# Designing a nanobody against a DUF6966 protein

The target is a DUF6966 domain-containing protein from Flavobacteriaceae.

Target sequence: MKQILQDILEILKTVGERQWIPVFENFILGMEISKSKELKKNIRMIYGGVGSFNDLVLYQNGQLCHKENTMLDELRRKLFKRITE

Starting nanobody, numbered sequentially: DVQLQESGGGSVQAGGSLTLSCTASGLISGRYFMGWYRQAPGKERELIATITDDGAAFYKDSVQGRFIITRDNTGDNTKSTVTLQMNRLKPEDTAVYYCNTIILARGTQTWGQGTRVTVSS

Backbone model:
């Protein structure tokens, strides 16, 4: 799970998506002392409706980031599987 | 809307202690984190301590055992005060410290203006 979170954070940093960087920095910090159940509960909160992490589409300088969005879609799916078992 | 007021900071000799305080006001609903980032000259801003709305605290290795983050919601549920007790300070702790809140559902963040901490050798 930690590697998935780190891979997501790296994509966000690469494209300059500032809204979600602090969220994933906090999740990764929580992994180091982690009570896995509470961390999964917090991560599940970002898989909601409109405006949530699950709704995020990556742009850089107004241009759609095709490669990074494909990578994010796969990581987002893997993360959801891990937090739902 | 969440508003942050930071206090504390200043100059201290190595080995000394300082306390930072951050009060978030406005109606905070849902799950949220409060915490501190710091930015040393010429370096990227880094997350060093965080506390959840239910009181779990997490620390970066470089401050673990020296810094203590606590939260107090006494009196008014629309306010949350977070305190960072910084002990055994080192010159490498010299930085501007930023309080931050994150509301998880939308990734909504609010940042303080920053508080300078200087640790002399």
């Amino acid at each position: 799970m930690k590697q998935i979170l780190q891979d997501i954070l790296e994509i966000l940093k690469t494209v300059g998506e500032r809204q979600w960087i602090p969220v994933f920095e906090n999740f990764i910090l929580g992994m180091e002392i982690s009570k896995s159940k509470e961390l999964k509960k917090n991560i599940r909160m970002i898989y909601g409706g409109v405006g949530s992490f699950n709704d995020l589409v990556l742009y850089q300088n107004g241009q759609l980031c095709h490669k990074e969005n494909t990578m994010l879609d796969e990581l987002r799916r893997k993360l959801f599987k891990r937090i739902t078992e | 809307d969440v508003q942050l007021q930071e206090s504390g900071g200043g100059s201290v000799q190595a080995g000394g202690s300082l306390t930072l305080s951050c009060t978030a006001s406005g109606l905070i609903s849902g799950r949220y984190f409060m915490g501190w980032y710091r930015q040393a000259p010429g370096k990227e801003r880094e997350l060093i301590a965080t506390i959840t709305d239910d009181g779990a605290a997490f620390y970066k290795d470089s401050v673990q055992g020296r810094f203590i983050i606590t939260r107090d919601n006494t009196g008014d549920n629309t306010k949350s005060t977070v305190t960072l007790q910084m002990n055994r300070l080192k010159p490498e702790d010299t930085a501007v410290y930023y309080c931050n809140t994150i509301i998880l559902a939308r990734g909504t963040q609010t940042w303080g203006q920053g508080t300078r901490v200087t640790v002399s050798s």

All structures and binding effects here are model predictions, and experiments might show otherwise.

## Round 1

The first substitutions are Gly30Asn/Arg31Lys/Phe58Trp/Leu104Phe. In CDR1, Gly30 has no lasting contact, while Arg31 hydrogen-bonds to target Asn42 and leans on Met45. Phe58 (CDR2) covers target Leu29, Gly30 and Ile33, and Leu104 (CDR3) meets target Phe27, Asn42 and Met45.

The predicted result is a setback. Lys31 loses the hydrogen bond, Trp58 loses target Gly30, and Phe104 loses target Met45, suggesting that the larger rings fit poorly. Only improvements are carried forward, so the starting design remains the parent, the best so far.

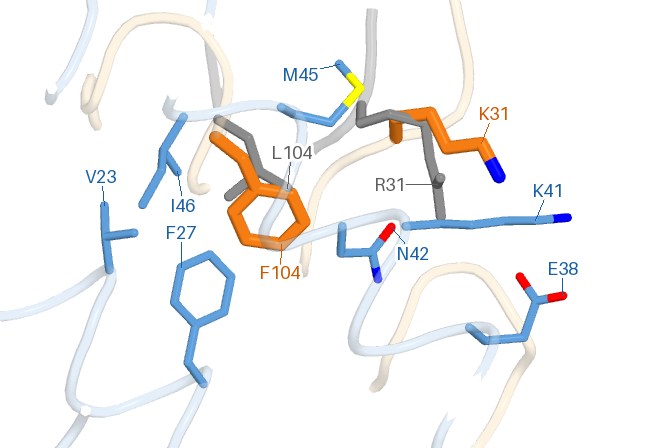
Leu104Phe and Arg31Lys near target Phe27, Asn42 and Met45, with old side chains gray, new ones orange and target residues blue. Only one of the repeated predictions is pictured each time, with dashes for its possible hydrogen bonds; the text counts only contacts that most of the models share.

## Round 2

Ala57Val/Phe58Trp/Ile102Tyr/Gly107Ser changes CDR2 and CDR3. Phe58 and Ile102 pack against the target, the latter at Pro22 and Val23. Ala57 is free of contacts, and Gly107 grazes target Gln19, Trp20 and Val23.

Relative to the parent, the predicted interaction is much weaker. No reliable pose emerges, so crowding by the two enlarged side chains at 58 and 102 is only a guess.

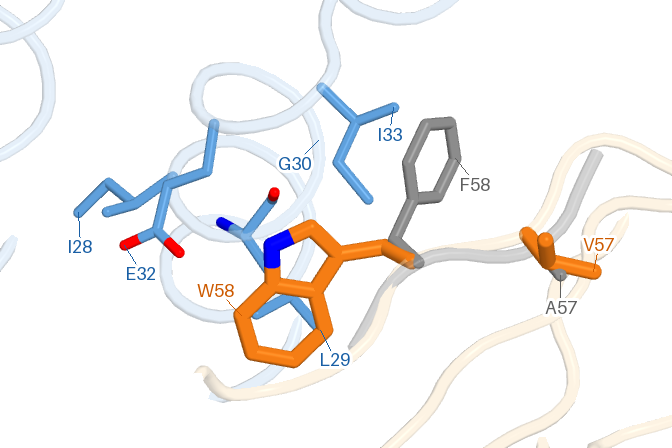
Phe58Trp and Ala57Val, overlaid on the parent's pose, near target Leu29, Gly30 and Ile33.

## Round 3

Next comes Thr50His/Ile102Val/Ala105Phe/Arg106Leu. Thr50 (CDR2) hydrogen-bonds to target Asn26, Ile102 spans target Pro22 and Val23, and Ala105 skims the surface. Arg106 bonds to target Gln19 and the Val50 backbone.

The set appears to impair modelled binding severely. His50 keeps its bond and Phe105 adds little. Val102 loses target Pro22, and Leu106 cannot donate a side-chain hydrogen bond to target Val50. Both losses may contribute.

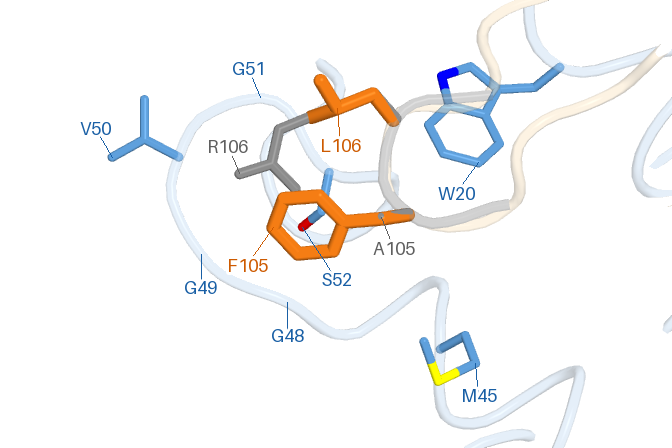
Arg106Leu and Ala105Phe near target Trp20, Met45, Val50 and Gly51.

## Round 4

In Phe33Asn/Ala105Ile/Gln109Ala, Phe33 (CDR1) starts against target Asn26, Phe27 and Asn42. Ala105 is peripheral, and Gln109 (CDR3) bonds to the target backbone at Arg18 and Gln19.

With these in place, affinity is expected to be lower. Asn33 only brushes the target, Ala109 cannot make the bonds, and Ile105 adds no firm packing to compensate.

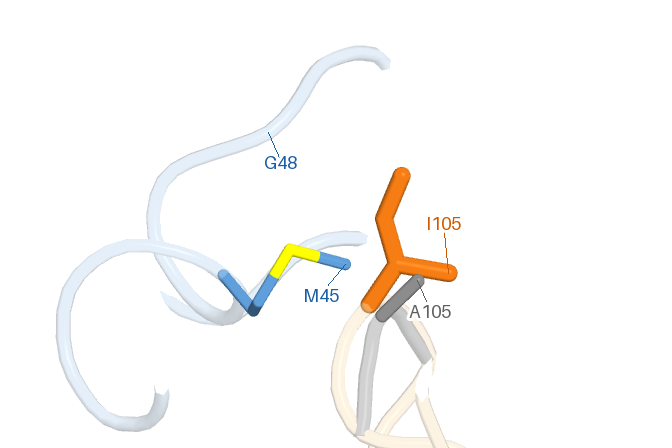
Ala105Ile near target Met45 and Gly48.

## Round 5

Phe33Leu/Phe58Tyr/Ile102Leu/Gly107Lys alters three residues that pack along the target helix from Pro22 onward, plus the lightly touching Gly107.

The main prediction is a sharply weakened interaction. Leu33 keeps only target Asn26, and Leu102 only target Val23. Lys107 gains contacts, but binder Arg106 and Gln109 lose their bonds to target Gln19. Preserving hydrophobicity without shape seems insufficient.

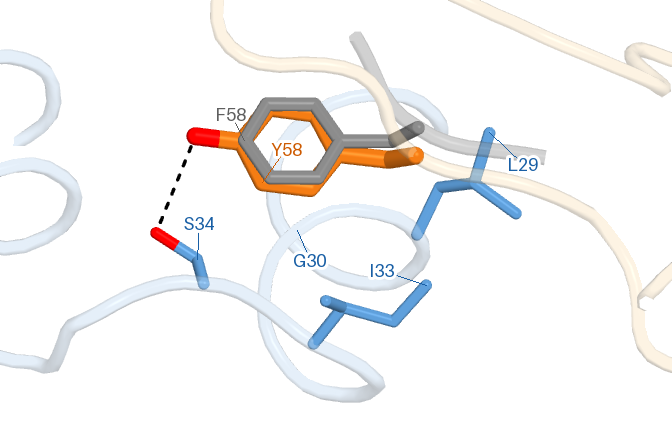
Phe58Tyr near target Leu29, Gly30 and Ile33.

## Round 6

Phe33Ser/Phe58Tyr/Leu104Asn includes both binder residues that meet target Phe27 and Asn42, along with the ring over target Leu29.

Compared with the parent, this is predicted to reduce affinity greatly. The complex cannot be modelled with confidence. Small polar groups at 33 and 104 probably leave target Phe27 without a nonpolar partner.

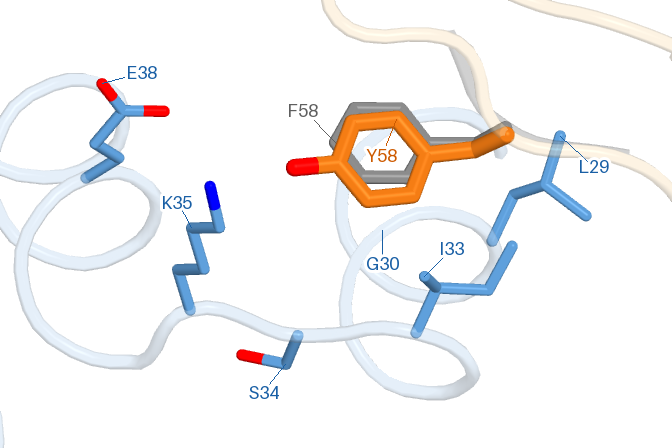
Phe58Tyr, overlaid on the parent's pose, near target Leu29, Gly30 and Ile33.

## Round 7

Arg31Tyr/Thr50Tyr/Ala57Ser/Leu104Gly replaces the noncontacting Ala57, a hydrogen-bond partner of target Asn26 (Thr50), and two residues on target Asn42 and Met45 (Arg31 and Leu104).

The computed result is a major setback, with no trustworthy pose. Glycine removes the side chain at 104 and tyrosine adds bulk at 50, either of which could spoil the fit.

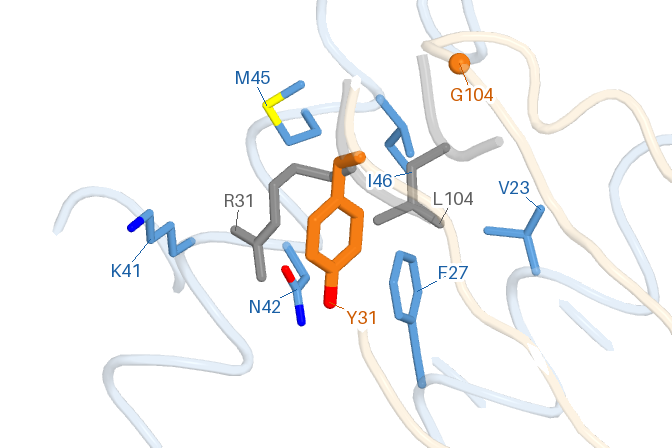
Arg31Tyr and Leu104Gly, overlaid on the parent's pose, near target Phe27, Asn42 and Met45.

## Round 8

The substitutions are Arg31Phe/Ile103Lys/Gln109Asn. Arg31 bonds to target Asn42 but lies near the like-charged Lys41. Ile103 (CDR3) makes no lasting contact, and Gln109 holds the target backbone at Arg18 and Gln19.

The modelled interaction becomes stronger, and this variant is the new parent. Neither Phe31 nor Lys103 engages the target steadily, and Asn109 keeps the Gln19 bond. Binder Leu104 now reaches target Ile46. This packing and relief of charge repulsion may both help.

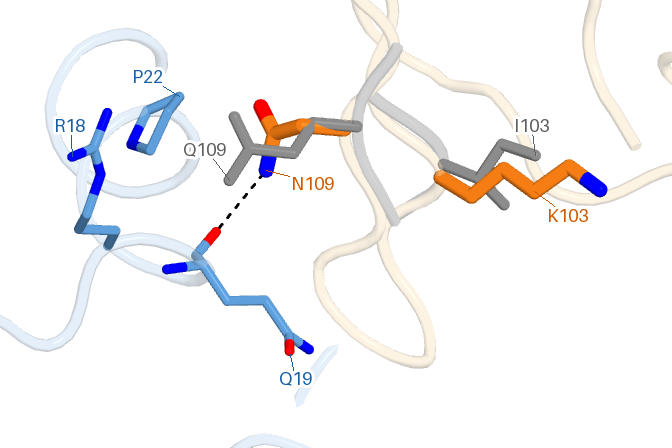
Gln109Asn and Ile103Lys, with target Arg18, Gln19 and Pro22.

## Round 9

Phe33Leu/Phe58Tyr/Ile102Leu/Ala105Ser revisits Phe33 on target Asn26 and Phe27, Phe58 on target Leu29, and Ile102 on target Pro22, Val23 and Asn26. Ala105 remains peripheral.

The combination appears to impair predicted binding. Tyr58 preserves its contacts and Ser105 stays marginal, but both leucines shed contacts as in round 5, making them the likelier cause.

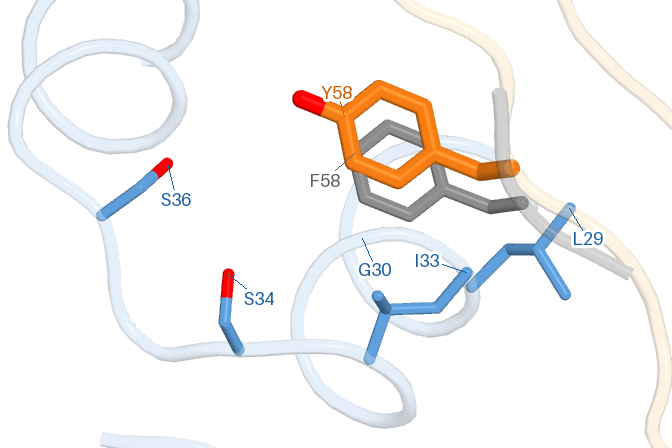
Phe58Tyr beside target Leu29, Gly30 and Ile33.

## Round 10

In Tyr32Leu/Phe58Val/Ile102Ser/Leu104Asp, Tyr32 (CDR1) initially just brushes target Asn42. The other three pack against the target, Leu104 at Phe27, Asn42, Met45 and Ile46.

Once they are changed, expected affinity is lower. Leu32 gains target Met45 and Val58 retains its partners, but Ser102 and Asp104 disengage. These largely nonpolar patches presumably offer little to a hydroxyl or carboxylate.

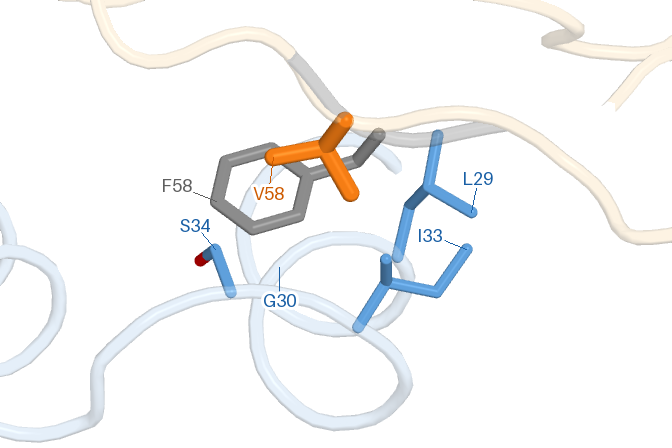
Phe58Val near target Leu29, Gly30 and Ile33.

## Round 11

Ala56Val/Phe58Tyr/Gly107Ala/Thr108Glu changes two noncontacting residues, Ala56 (CDR2) and Thr108 (CDR3). Phe58 covers target Leu29, Gly30 and Ile33, while Gly107 grazes target Gln19 and Trp20.

The calculation indicates a strengthened interaction, and all four pass into the parent. Ala107 settles against target Gln19 and Trp20, and binder Leu104 adds target Val23. Tyr58 keeps its partners, Val56 brushes target Lys35, and Glu108 stays clear. The added methyl at 107 plausibly fills a small gap, though its effect is not isolated.

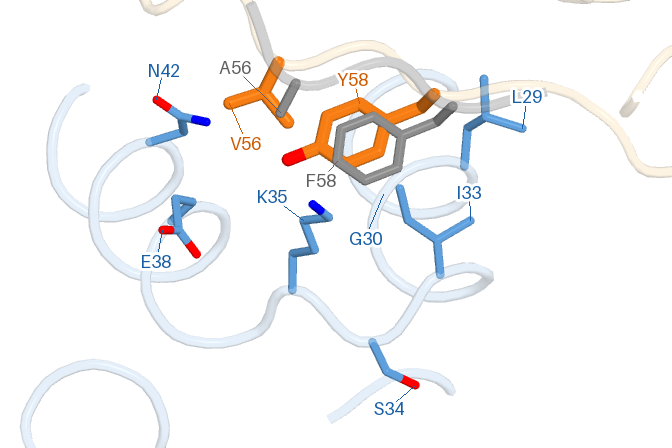
Phe58Tyr and Ala56Val near target Leu29, Ile33 and Lys35.

## Round 12

Next is Thr50Ser/Asp54Tyr/Ile102Asn. Thr50 bonds to target Asn26, Asp54 (CDR2) now forms a salt bridge with target Lys41, and Ile102 covers target Pro22 and Val23.

These are predicted to reduce affinity substantially. Ser50 keeps its bond, and Tyr54 trades the salt bridge for a hydrogen bond to target Glu38. Both Asn102 and framework Trp111 lose target Pro22. The missing bridge and packing are plausible causes.

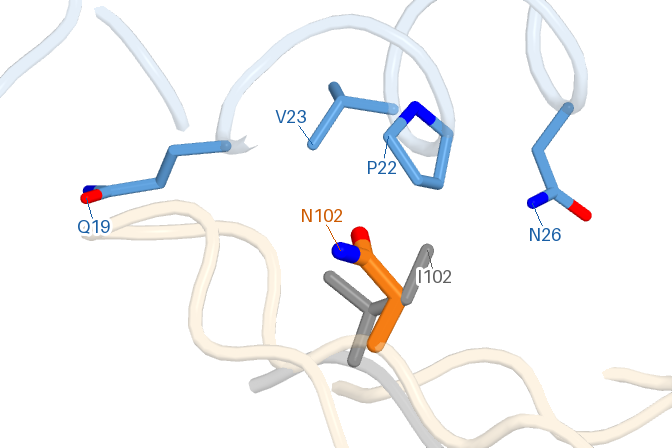
Ile102Asn near target Pro22, Val23 and Asn26.

## Round 13

Phe33Ser/Asp54Leu/Asn109Gly replaces the ring on target Phe27, the salt-bridge partner of target Lys41, and the amide bonded to target Gln19.

The prediction is a large setback, and the binder's placement is uncertain. None of the new residues can reproduce its predecessor's chemistry, so several attachment points probably fail together.

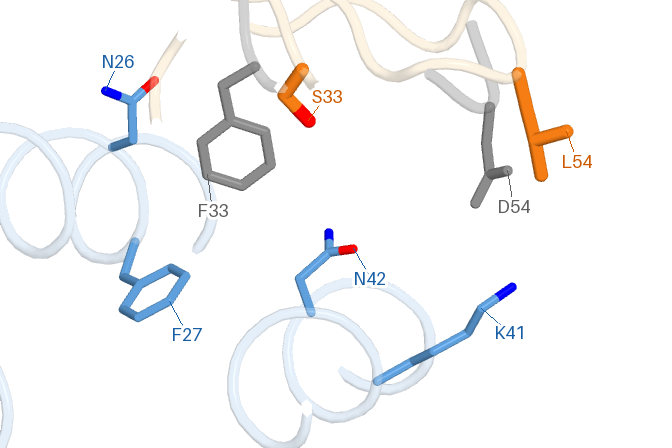
Phe33Ser and Asp54Leu, overlaid on the parent's pose, near target Phe27, Lys41 and Asn42.

## Round 14

The set is Phe31Tyr/Ala105Met/Ala107Thr. In this parent, Phe31 rests on target Asn42 and Met45, Ala105 skims the surface, and Ala107 meets target Gln19 and Trp20.

Relative to the parent, the computed interaction is weaker. Tyr31 disengages and Thr107 loses target Gln19. These losses apparently outweigh new contacts from Met105 to target Met45 and from Tyr32 to target Asn42.

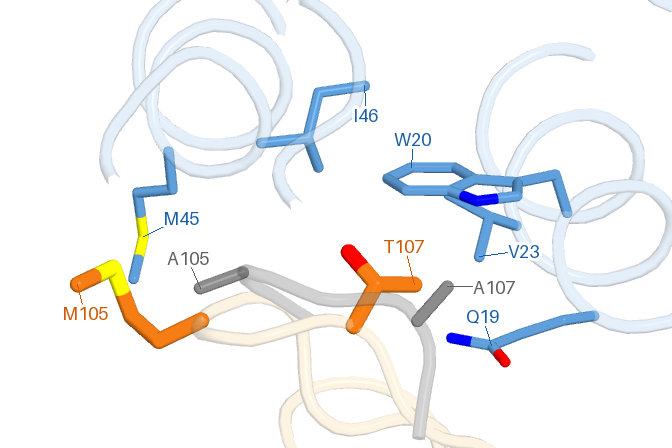
Ala107Thr and Ala105Met near target Gln19, Trp20 and Met45.

## Round 15

Tyr58His/Ile102Val/Leu104Asn/Arg106Glu alters the ring on target Leu29, the two aliphatic residues sharing target Val23, and Arg106, which contacts target Gln19 and Gly51.

Modelled binding appears to suffer badly. His58 retains its contacts, but Val102 and Glu106 only skim the target. Asn104 exchanges broad packing for a hydrogen bond to the target Asn42 backbone, probably a poor trade on a nonpolar surface.

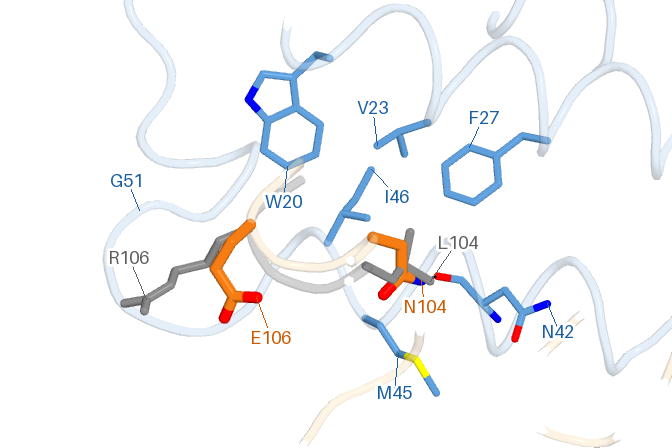
Leu104Asn and Arg106Glu near target Trp20, Phe27, Asn42 and Gly51.

## Round 16

In Ile28Thr/Gly55Asn/Ala57Val, neither Ile28 (CDR1) nor Gly55 (CDR2) has a lasting contact, and Ala57 just grazes target Ile33.

With these substitutions, affinity is expected to be higher, and the variant becomes the parent. The new residues stay peripheral, while neighboring Val56 gains packing against target Glu38. CDR2 may have shifted, but the contacts explain little of the gain.

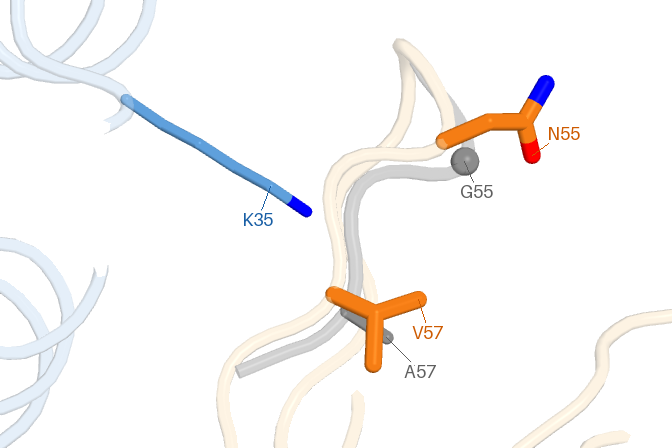
Ala57Val and Gly55Asn near target Lys35.

## Round 17

Phe33Trp/Tyr58Leu/Tyr59Lys changes three aromatics. Phe33 meets target Asn26, Phe27 and Asn42, Tyr58 covers target Leu29 and Gly30, and Tyr59 (CDR2) brushes target Leu29.

The predicted effect is a weakened interaction. Trp33 and Leu58 both reach target Leu39, but framework Tyr37 loses its hydrogen bond to target Glu25, and Ile102 loses target Val23. The new packing may displace the binder from its other contacts.

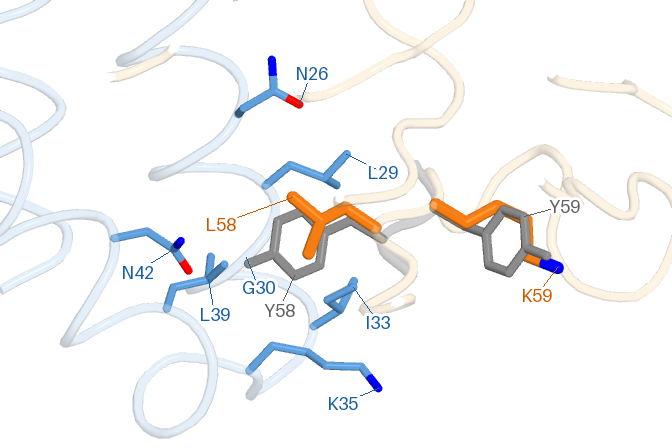
Tyr58Leu and Tyr59Lys near target Leu29, Ile33 and Leu39.

## Round 18

In Phe31Ser/Tyr59Trp/Ile102Leu/Ala107Met, Tyr59 is marginal. Phe31 starts on target Asn42 and Met45, Ile102 on target Pro22 and Val23, and Ala107 on target Gln19 and Trp20.

Compared with the parent, affinity is predicted to fall steeply. Trp59 and Met107 gain no partners, Ser31 largely lets go, and Leu102 again misses target Pro22. Binder Phe33 and Leu104 also lose packing, suggesting a general loosening.

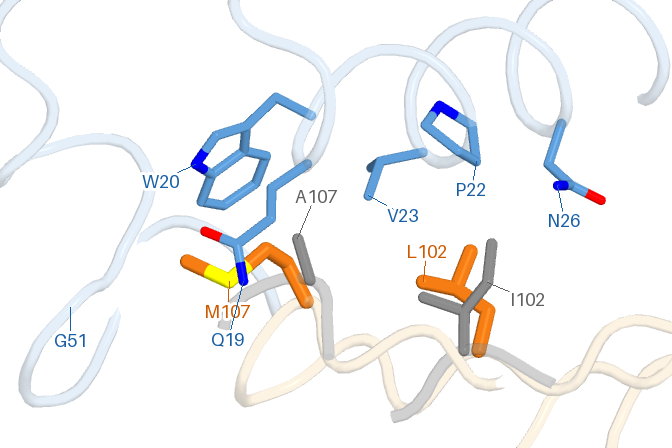
Ala107Met and Ile102Leu near target Gln19, Trp20, Pro22 and Val23.

## The final design and what the target favors

The best design comes from round 16 and includes the substitutions of rounds 8 and 11. Its interface is modelled with confidence, and its predicted binding is far better than the starting design's.

Final sequence: DVQLQESGGGSVQAGGSLTLSCTASGLTSGFYFMGWYRQAPGKERELIATITDDNVVYYKDSVQGRFIITRDNTGDNTKSTVTLQMNRLKPEDTAVYYCNTIKLARAENTWGQGTRVTVSS

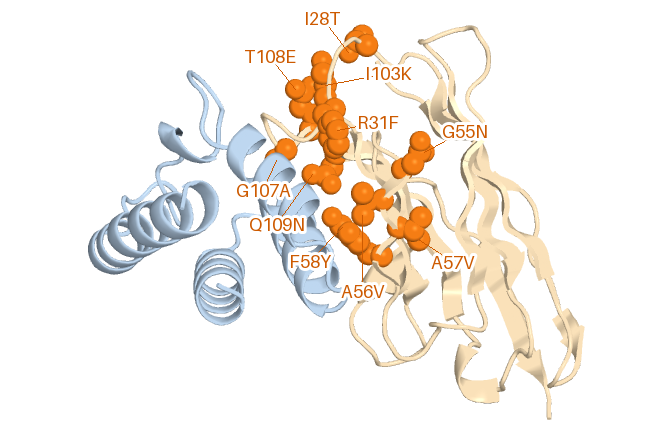
The final complex, with the target pale blue, the binder pale orange and side chains that differ from the start as orange spheres.

The predictions favor closely fitted hydrophobic residues against the target helices: Phe33 on target Asn26 and Phe27, Ile102 on target Pro22 and Val23, and Leu104 among target Val23, Phe27, Met45 and Ile46. Every variant altering one of these scores below its parent, although always alongside other substitutions.

Around this core, the favored designs place Phe31 on target Met45, phenylalanine or tyrosine at 58 on target Leu29, and a small Ala107 on target Gln19 and Trp20. They keep hydrogen bonds from Tyr37 to target Glu25, from Thr50 to target Asn26, and from Arg106 and an amide at 109 to the target's loops.

The predictions argue against polar or reshaped side chains at 33, 102 and 104, and against giving up established hydrogen bonds for extra bulk. The gains come with changes around the rim that leave the core intact.